Antibody variants against adenosylmethionine decarboxylase

The antibody Fv studied here covers a patch of loops, strands and short helices on adenosylmethionine decarboxylase from the Patescibacteria group, where aromatic rings lie among lysines and acidic side chains. All structures and outcomes below come from computation, not measurement.

Target sequence: MKNTWGKPRTKNFVLIRGKHLIIDAYGIKEKKLKNQRAIKKLLGGLPKKFKMRTLRQPAVAKVVSDKYYDWGISGFVMLYESHISLHTWPNEGYVAMDIYSCKDFNDKEIVKYLKKYWSCGKIKVKTILRG

Starting antibody: VH: QVQLVQSGAEVKKPGSSVKVSCKASGGSDFFVKISWVRQAPGQGLEYLGWILPFHEFPKYNEKFKGRVTITADKSTSTAYMELSSLRSEDTAVYYCARTDLLSESGSPGEYWGQGTMVTVSS VL: DVVMTQSPLSLPVTLGQPASISCRSSQSLVFDPGNTRLYWFQQRPGQSPRRLIYKASNRDSGVPDRFSGSGSGTDFTLKISRVEAEDVGVYYCMQSLDQLQTFGQGTKLEIK

Backbone model:
């Protein structure tokens, strides 16, 4: 019997327990970044497009405080495979998004979809392998 | 205790470029906005643009039509404004101003630099 | 984009008397309830601008309580209840509703 109990015939093998896609998008029209209902709908629809399953309905909240210069929308959806989160800064035309899953997903397809969704002028993406 | 210290006065010829620096000390470099504003002699304040230095994302006033470039160096906590194709009407004091986007009073213009006089003459 | 109009442009005031400066925007500056993107700045002779009021009505730390801001929507006022000699300078309103800021023309306050 081979060394097959999670161990590896591959050179430089690291157990990969998840993929974290970090997205920063810029140049987005203010009204998209303030639209709480649309953002909730985005978070509910993204998992299905990329073969992930929601565990609960998306949570979306408007940040309202006299302490902050700018307000925005924070959103989170829990998945069977992990989560998707976002935070918007409408006055700066900016959104930060996290997509983390222990199930593989197509980074390029997600980025292409989000680029169209946000109609952003610039998008930065970083992929981190966890484990 | 945030302080913004700008580079010294400059005398420039028409058609040349100037690059003004704005170095921050104190406070966090995370999630701030650095704005650039100028004031011609005897005139009001005129907005040039801003940058989010951590994200390296600038936004410009279209009036300057690609003559202005705003950059930042995170390692030195310094923002830069470069104005090219200088004209005599670009003679002004140039200010940087800082907004801490996550602070309690995080609103535009909480901190200002001392100003940099740029004189454009032949 | 958003045009800011101040009045008066010149404001001579007697020491100890009140002063009032008006600012009007070409569109509503209400970003959301409780968050009106209107700011007031003071520039004393030979100095950099200093923020006095943020979000229409909130005084910055260290700003004397004789300064107050009010207004909503498109019409705003900066008041000084009793003008002092150190209040001489130019006062600017500024909007930060959209992704680019604009200033009013300035109001020069002088002691007569």
């Amino acid at each position: 019997m081979k060394n097959t109990w999670g161990k590896p015939r591959t050179k430089n093998f690291v157990l990969i327990r998840g993929k974290h896609l970090i997205i920063d998008a810029y140049g987005i029209k203010e009204k998209k970044l303030k639209n709480q209902r649309a953002i909730k709908k985005l978070l509910g629809g993204l998992p299905k497009k990329f073969k992930m399953r929601t565990l609960r309905q998306p949570a979306v909240a408007k940040v309202v405080s006299d302490k902050y210069y700018d307000w925005g929308i924070s959103g989170f959806v829990m998945l069977y495979e992990s989560h998707i989160s976002l935070h918007t800064w409408p006055n700066e035309g900016y959104v930060a998004m996290d997509i983390y899953s222990c199930k593989d997903f197509n980074d390029k397809e997600i980025v292409k979809y989000l680029k169209k969704y946000w109609s952003c002028g610039k998008i930065k993406v970083k992929t981190i392998l966890r484990g | 205790q945030v302080q913004l210290v700008q580079s010294g006065a400059e005398v420039k010829k028409p058609g040349s470029s100037v690059k003004v620096s704005c170095k921050a000390s104190g406070g966090s470099d995370f999630f701030v906005k650095i704005s650039w504003v100028r004031q011609a002699p005897g005139q009001g304040l005129e907005y040039l643009g801003w940058i989010l230095p951590f994200h390296e994302f600038p936004k410009y006033n279209e009036k300057f039509k690609g003559r202005v470039t705003i950059t930042a160096d995170k390692s030195t906590s310094t923002a830069y404004m470069e104005l090219s194709s200088l004209r005599s009407e670009d003679t002004a004091v140039y200010y940087c101003a800082r907004t801490d986007l996550l602070s309690e009073s995080g609103s535009p213009g909480e901190y200002w630099g001392q100003g940099t006089m740029v004189t454009v003459s032949s | 984009d958003v045009v800011m109009t101040q009045s008066p442009l010149s404001l001579p005031v007697t020491l100890g008397q009140p002063a009032s400066i008006s600012c009007r925007s070409s569109q509503s500056l209400v970003f959301d309830p409780g968050n009106t993107r209107l700011y007031w700045f003071q520039q004393r002779p030979g100095q950099s601008p200093r923020r006095l009021i943020y979000k229409a009505s909130n005084r910055d730390s260290g700003v004397p309580d004789r300064f107050s801001g009010s207004g909503s929507g498109t019409d705003f006022t900066l008041k000084i209840s009793r003008v002092e000699a150190e209040d001489v300078g130019v006062y600017y309103c500024m909007q930060s509703l959209d992704q680019l800021q604009t200033f009013g023309q300035g109001t020069k306050l002088e002691i007569k």

Numbering is sequential along each chain. Antibody residues carry the prefix VH or VL, and unprefixed residues belong to the target. Each mutant is compared with the parent, the best design so far, initially the starting antibody.

Problem 1. VH K33 in CDR-H1 lies against E92 and forms a salt bridge with it, while VL D32 in CDR-L1 touches and hydrogen-bonds to W71. What does VH K33L + VL D32E do?

Solution. It is expected to reduce affinity sharply, so the parent stays. The mutant cannot be placed reliably, leaving its contacts unknown. Leucine cannot pair with E92, and glutamate may be too long beside W71, but either replacement could be responsible.

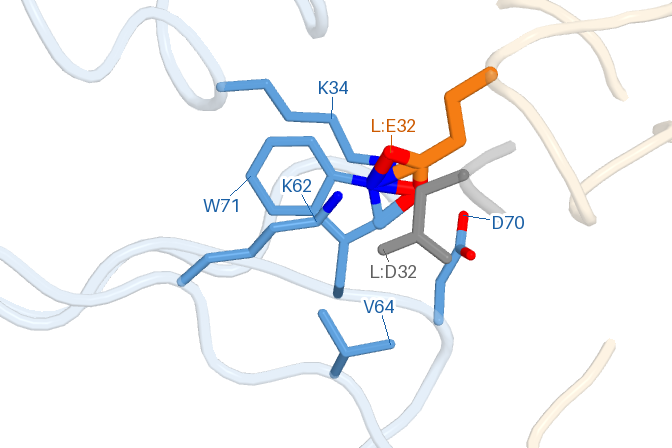
VL D32E near K62, V64 and W71, with the old side chain gray, the new one orange and target residues blue. Only one of the repeated predictions is pictured each time, with dashes for its possible hydrogen bonds; the discussion ignores those that don't recur across predictions.

Problem 2. VH F31 in CDR-H1 rests on W89 and Y94. VL Q99 in CDR-L3 touches N91 and hydrogen-bonds to the I28 and P90 backbones. How does VH F31R + VL Q99R fare?

Solution. Predicted affinity is about the same, and the parent is kept. VH R31 grazes Y68, and VL R99 approaches the similarly charged K29. The antibody shifts, losing the VH K33 salt bridge while VH H55 gains hydrogen bonds to E92 and K122, which may compensate.

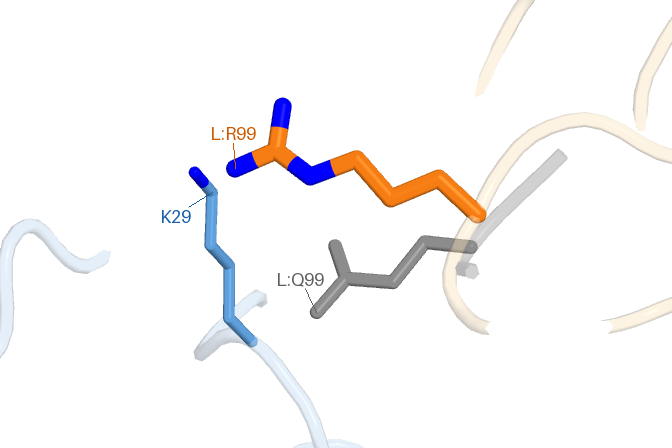
VL Q99R near K29, with the old antibody superimposed on the new pose.

Problem 3. VH F31M replaces only the ring that meets W89 and Y94. What follows?

Solution. Little change in affinity is expected, and the parent stands. Methionine keeps the contact with W89 but not Y94, suggesting that a flexible hydrophobic chain can stand in for the ring.

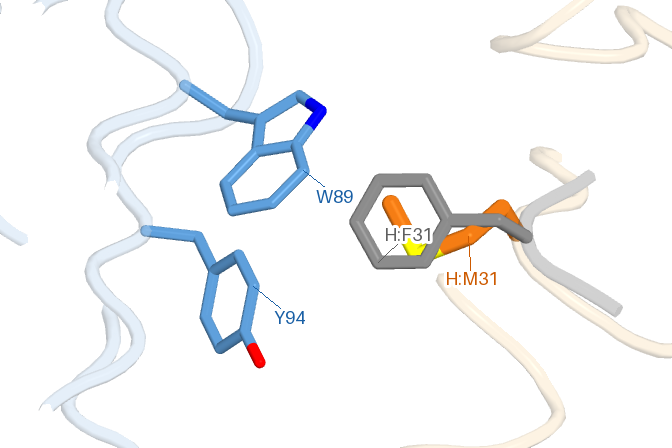
VH F31M beside W89 and Y94.

Problem 4. VH S107 in CDR-H3 has no persistent contact with the target. What is the effect of VH S107H?

Solution. This replacement is expected to enhance affinity, and the mutant becomes the parent. Histidine settles against Y69, probably because its ring reaches an aromatic surface that serine is too short to cover.

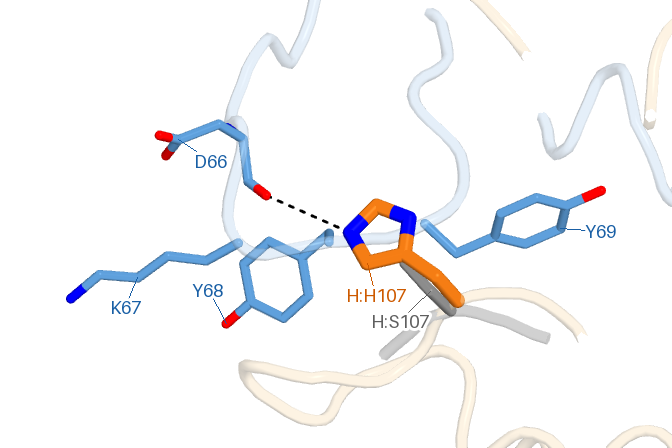
VH S107H beside the target loop from D66 to Y69.

Problem 5. VL R37 in CDR-L1 forms a salt bridge with D70, touches Y69 and hydrogen-bonds to that tyrosine's backbone. How does VL R37K compare?

Solution. Affinity is predicted to hold steady, so the parent remains. Lysine keeps the D70 bridge and trades Y69 for a hydrogen bond to N91. New backbone hydrogen bonds linking VL L97 and VL D98 to N91, and VH H107 to K67, may help balance the exchange.

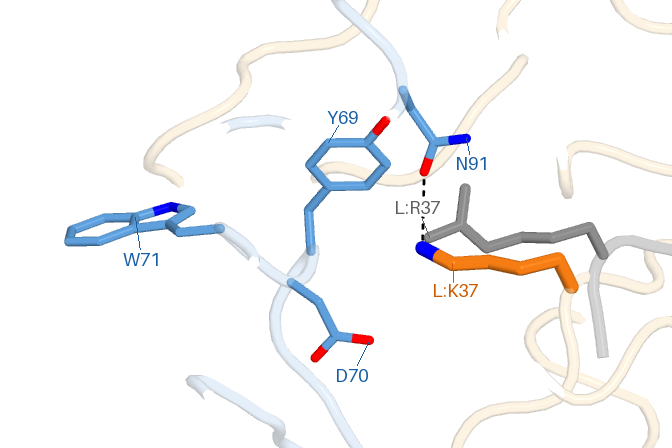
VL R37K among Y69, D70, W71 and N91.

Problem 6. VH E104 in CDR-H3 lies against K67, and the framework residue VL Y54 brushes D66. What happens with VH E104Q + VL Y54K?

Solution. The pair is expected to reduce affinity and is dropped. VH Q104 moves onto D66, while VL K54 finds no lasting partner. Removing a negative charge and adding a positive one may suit the K67 loop poorly, though the effects are not separated.

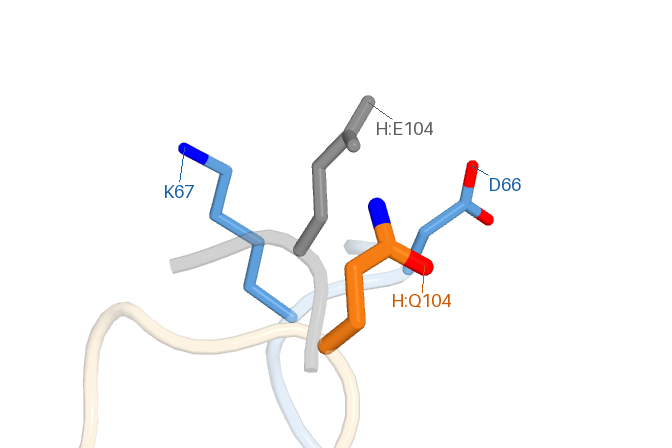
VH E104Q beside D66 and K67.

Problem 7. VH F31 still meets W89 and Y94, while VL L97 in CDR-L3 only skims E30 and N91. What does VH F31M + VL L97S do?

Solution. Enhanced affinity is expected, and both replacements enter the parent. VH M31 contacts both rings, VL S97 grazes E30, and VL R37 gains a salt bridge with E30. Since VH F31M alone is neutral in an earlier parent, serine may be the contributor, perhaps by making room for that bridge.

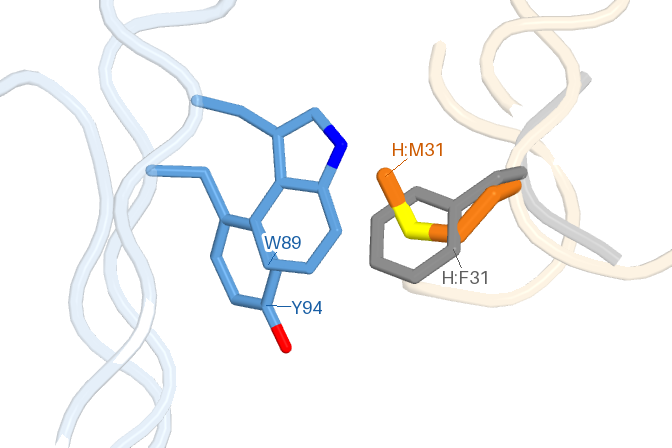
VH F31M with the target's W89 and Y94.

Problem 8. VH H107 now lies against Y68 and Y69 and hydrogen-bonds to the K67 backbone. VL D32 forms a salt bridge with K62 alongside its W71 contacts. How does VH H107E + VL D32S fare?

Solution. This mutant is expected to reduce affinity, so the parent stays. VH E107 keeps only Y69, VL S32 scarcely reaches K62, and VH F57 leaves K122. Thinner contacts at either replaced position could explain the decline.

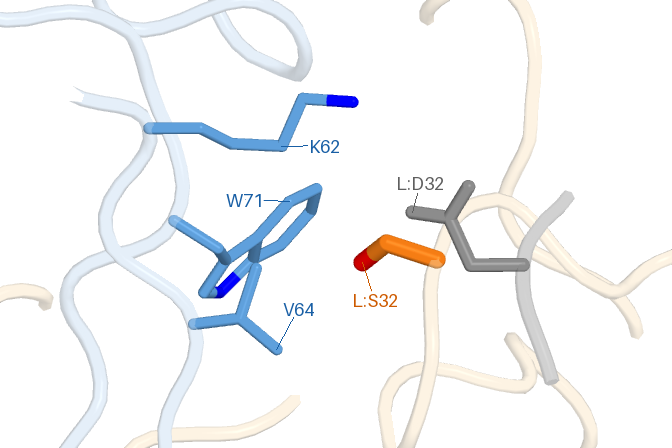
VL D32S near K62, V64 and W71.

Problem 9. In CDR-L1, VL F31 rests on K34 and W71, while VL R37 pairs with E30 but sits near the positive K34. What comes of VL F31W + VL R37P?

Solution. Expected affinity hardly moves, and neither replacement is carried forward. Tryptophan keeps both partners, and proline makes no stable contact. Relief from repulsion, or new backbone hydrogen bonds from VH H55 to K122 and VH H107 to Y69, may offset the lost bridge.

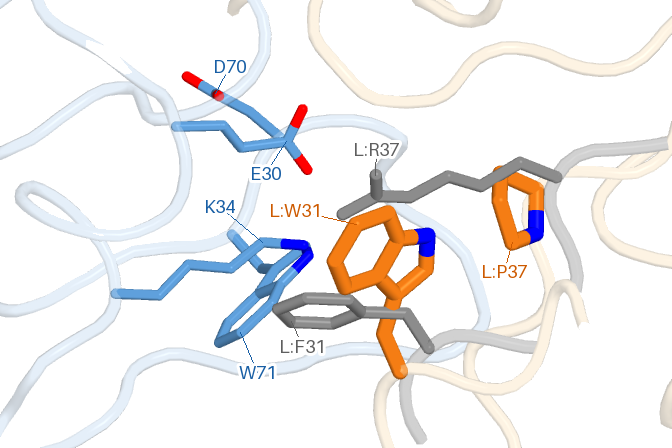
VL F31W + VL R37P near E30, K34, D70 and W71.

Problem 10. VH L52 in CDR-H2 presses against E92, and VH H107 engages K67, Y68 and Y69. What is the effect of VH L52H + VH H107W?

Solution. A large reduction in affinity is expected, and the parent is retained. VH H52 only brushes E92, and VH W107 holds Y69 alone. VH K33 also stops packing against E92, and CDR-H2 loses backbone hydrogen bonds to K122 and K124. Either new ring might unseat the neighbouring loops.

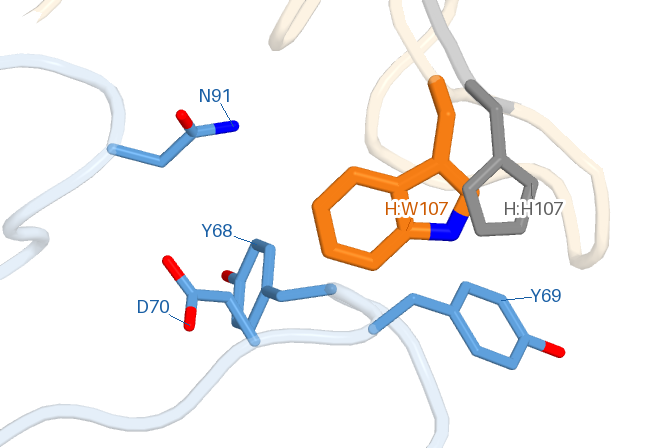
VH H107W near Y68, Y69 and D70, with the old antibody superimposed on the new pose.

Problem 11. VH M31 touches W89 and Y94, and VL R37 bridges to E30 near K34. How does VH M31W + VL R37K compare?

Solution. It is expected to leave affinity much the same, so the parent stands. Tryptophan meets the same rings, while VL K37 switches to D70. VL K55 also pairs with D70 and VL F31 gains P90, but VH F57 loses K122. These exchanges appear to cancel.

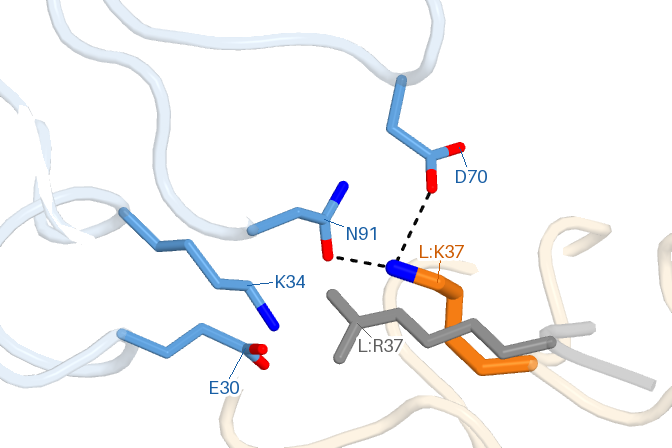
VL R37K among E30, K34, D70 and N91.

Problem 12. VL Q99 lies against N91 and hydrogen-bonds to the I28 and P90 backbones. What does VL Q99H do?

Solution. Histidine is expected to reduce affinity and is not kept. It bonds to the N91 backbone instead, and VH F57 loses G27 and K122, although VL S96 gains a hydrogen bond to Y69. The ring probably cannot match glutamine's bonding geometry. Arginine is tolerated here in mutant 2, but with a second replacement and a shifted pose.

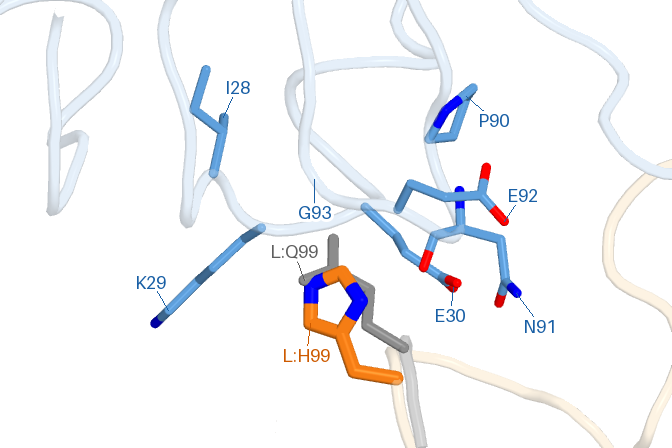
VL Q99H near I28, P90 and N91.

Problem 13. VH F57 in CDR-H2 covers Y26, G27 and K122, while VL D32 engages K62 and W71. What happens with VH F57I + VL D32R?

Solution. Together they are expected to reduce affinity greatly, and the parent stays. VH I57 misses G27. VL R32 touches V64 and bonds to the V63 and W71 backbones, but the K62 bridge is gone. VH contacts with Y94 and Y68 and a hydrogen bond to K122 also disappear. The charge reversal, the lost ring or both may be to blame.

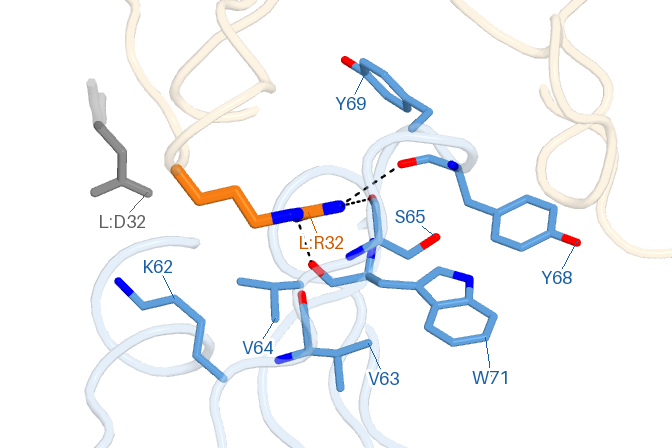
VL D32R near K62, V63, V64 and W71.

Problem 14. VH T99 in CDR-H3 touches Y69, and VL F31 rests on K34 and W71. How does VH T99Q + VL F31W fare?

Solution. The mutant is expected to enhance affinity and becomes the parent. VH Q99 only grazes Y69, and VL W31 keeps both partners. VH H55 gains a backbone hydrogen bond to K122 and VL Q99 reaches E30, while VH F57 loses K122. These contacts do not clearly explain the gain, and neither replacement is tested alone.

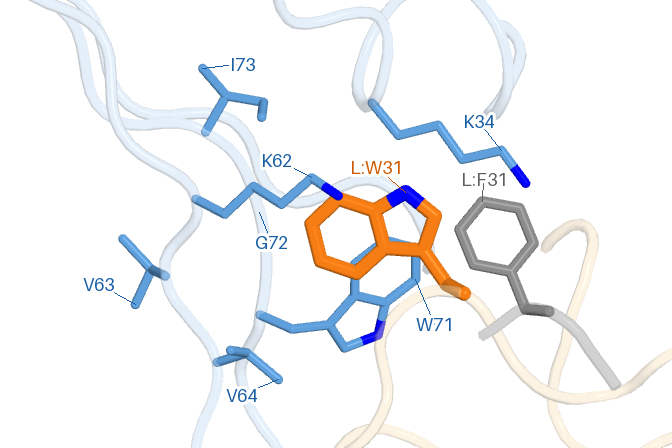
VL F31W near K34, V64 and W71.

Problem 15. VH M31 now contacts only W89, and VH Q99 skims Y69. What comes of VH M31F + VH Q99R?

Solution. Reduced affinity is expected, so the parent is kept. VH F31 adds Y94, VH R99 meets Y69 and bridges to D70, and VL W31 gains E30 and N91. However, VH L101 loses Y69, VH H107 loses Y68, and VH H55 loses its K122 bond. Because phenylalanine and methionine perform alike in mutant 3, arginine crowding CDR-H3 is the likelier cause.

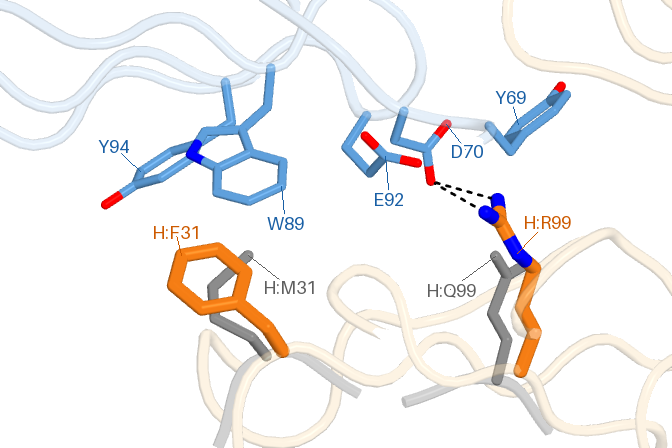
VH M31F + VH Q99R with Y69, D70, W89 and Y94.

The best design overall is mutant 14, which carries VH F31M + VH T99Q + VH S107H + VL F31W + VL L97S. Its interface is modelled with confidence, and its predicted affinity is far above that of the starting antibody.

Final antibody: VH: QVQLVQSGAEVKKPGSSVKVSCKASGGSDFMVKISWVRQAPGQGLEYLGWILPFHEFPKYNEKFKGRVTITADKSTSTAYMELSSLRSEDTAVYYCARQDLLSESGHPGEYWGQGTMVTVSS VL: DVVMTQSPLSLPVTLGQPASISCRSSQSLVWDPGNTRLYWFQQRPGQSPRRLIYKASNRDSGVPDRFSGSGSGTDFTLKISRVEAEDVGVYYCMQSSDQLQTFGQGTKLEIK

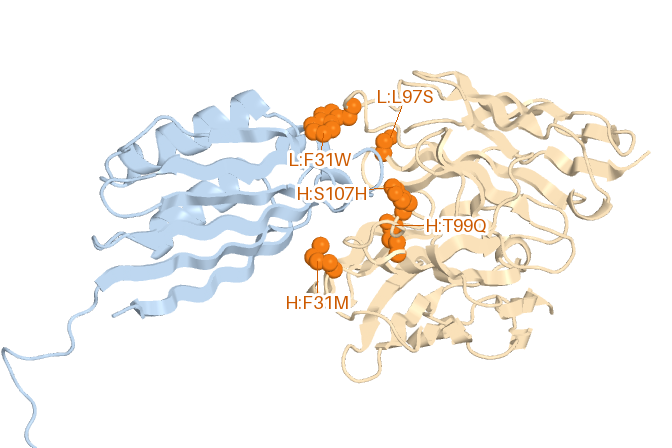
The final complex, with the target pale blue, the antibody pale orange and side chains that differ from the start as orange spheres.

Against this target, the predictions favor surrounding E92 with a positive VH K33 and hydrophobic VH W50, VH L52 and VH L101, while the rings of VH H55 and VH F57 cover Y26. They favor histidine at VH 107 against Y68 and Y69, and glutamine at VL 99 to reach the target backbone, both supported by single replacements. Paired replacements point less firmly to aspartate at VL 32 facing K62, glutamate at VH 104 near K67, tryptophan at VL 31 on K34 and W71, glutamine at VH 99 and a small residue at VL 97. VH 31 and VL 37 accept varied side chains.

The predictions disfavor histidine at VL 99 and, on paired evidence, replacing the residues around E92, exchanging VL D32 or VH F57, and placing glutamate or tryptophan at VH 107 or arginine at VH 99. An extra salt bridge is not expected to pay if it displaces packing on the target's tyrosine loop.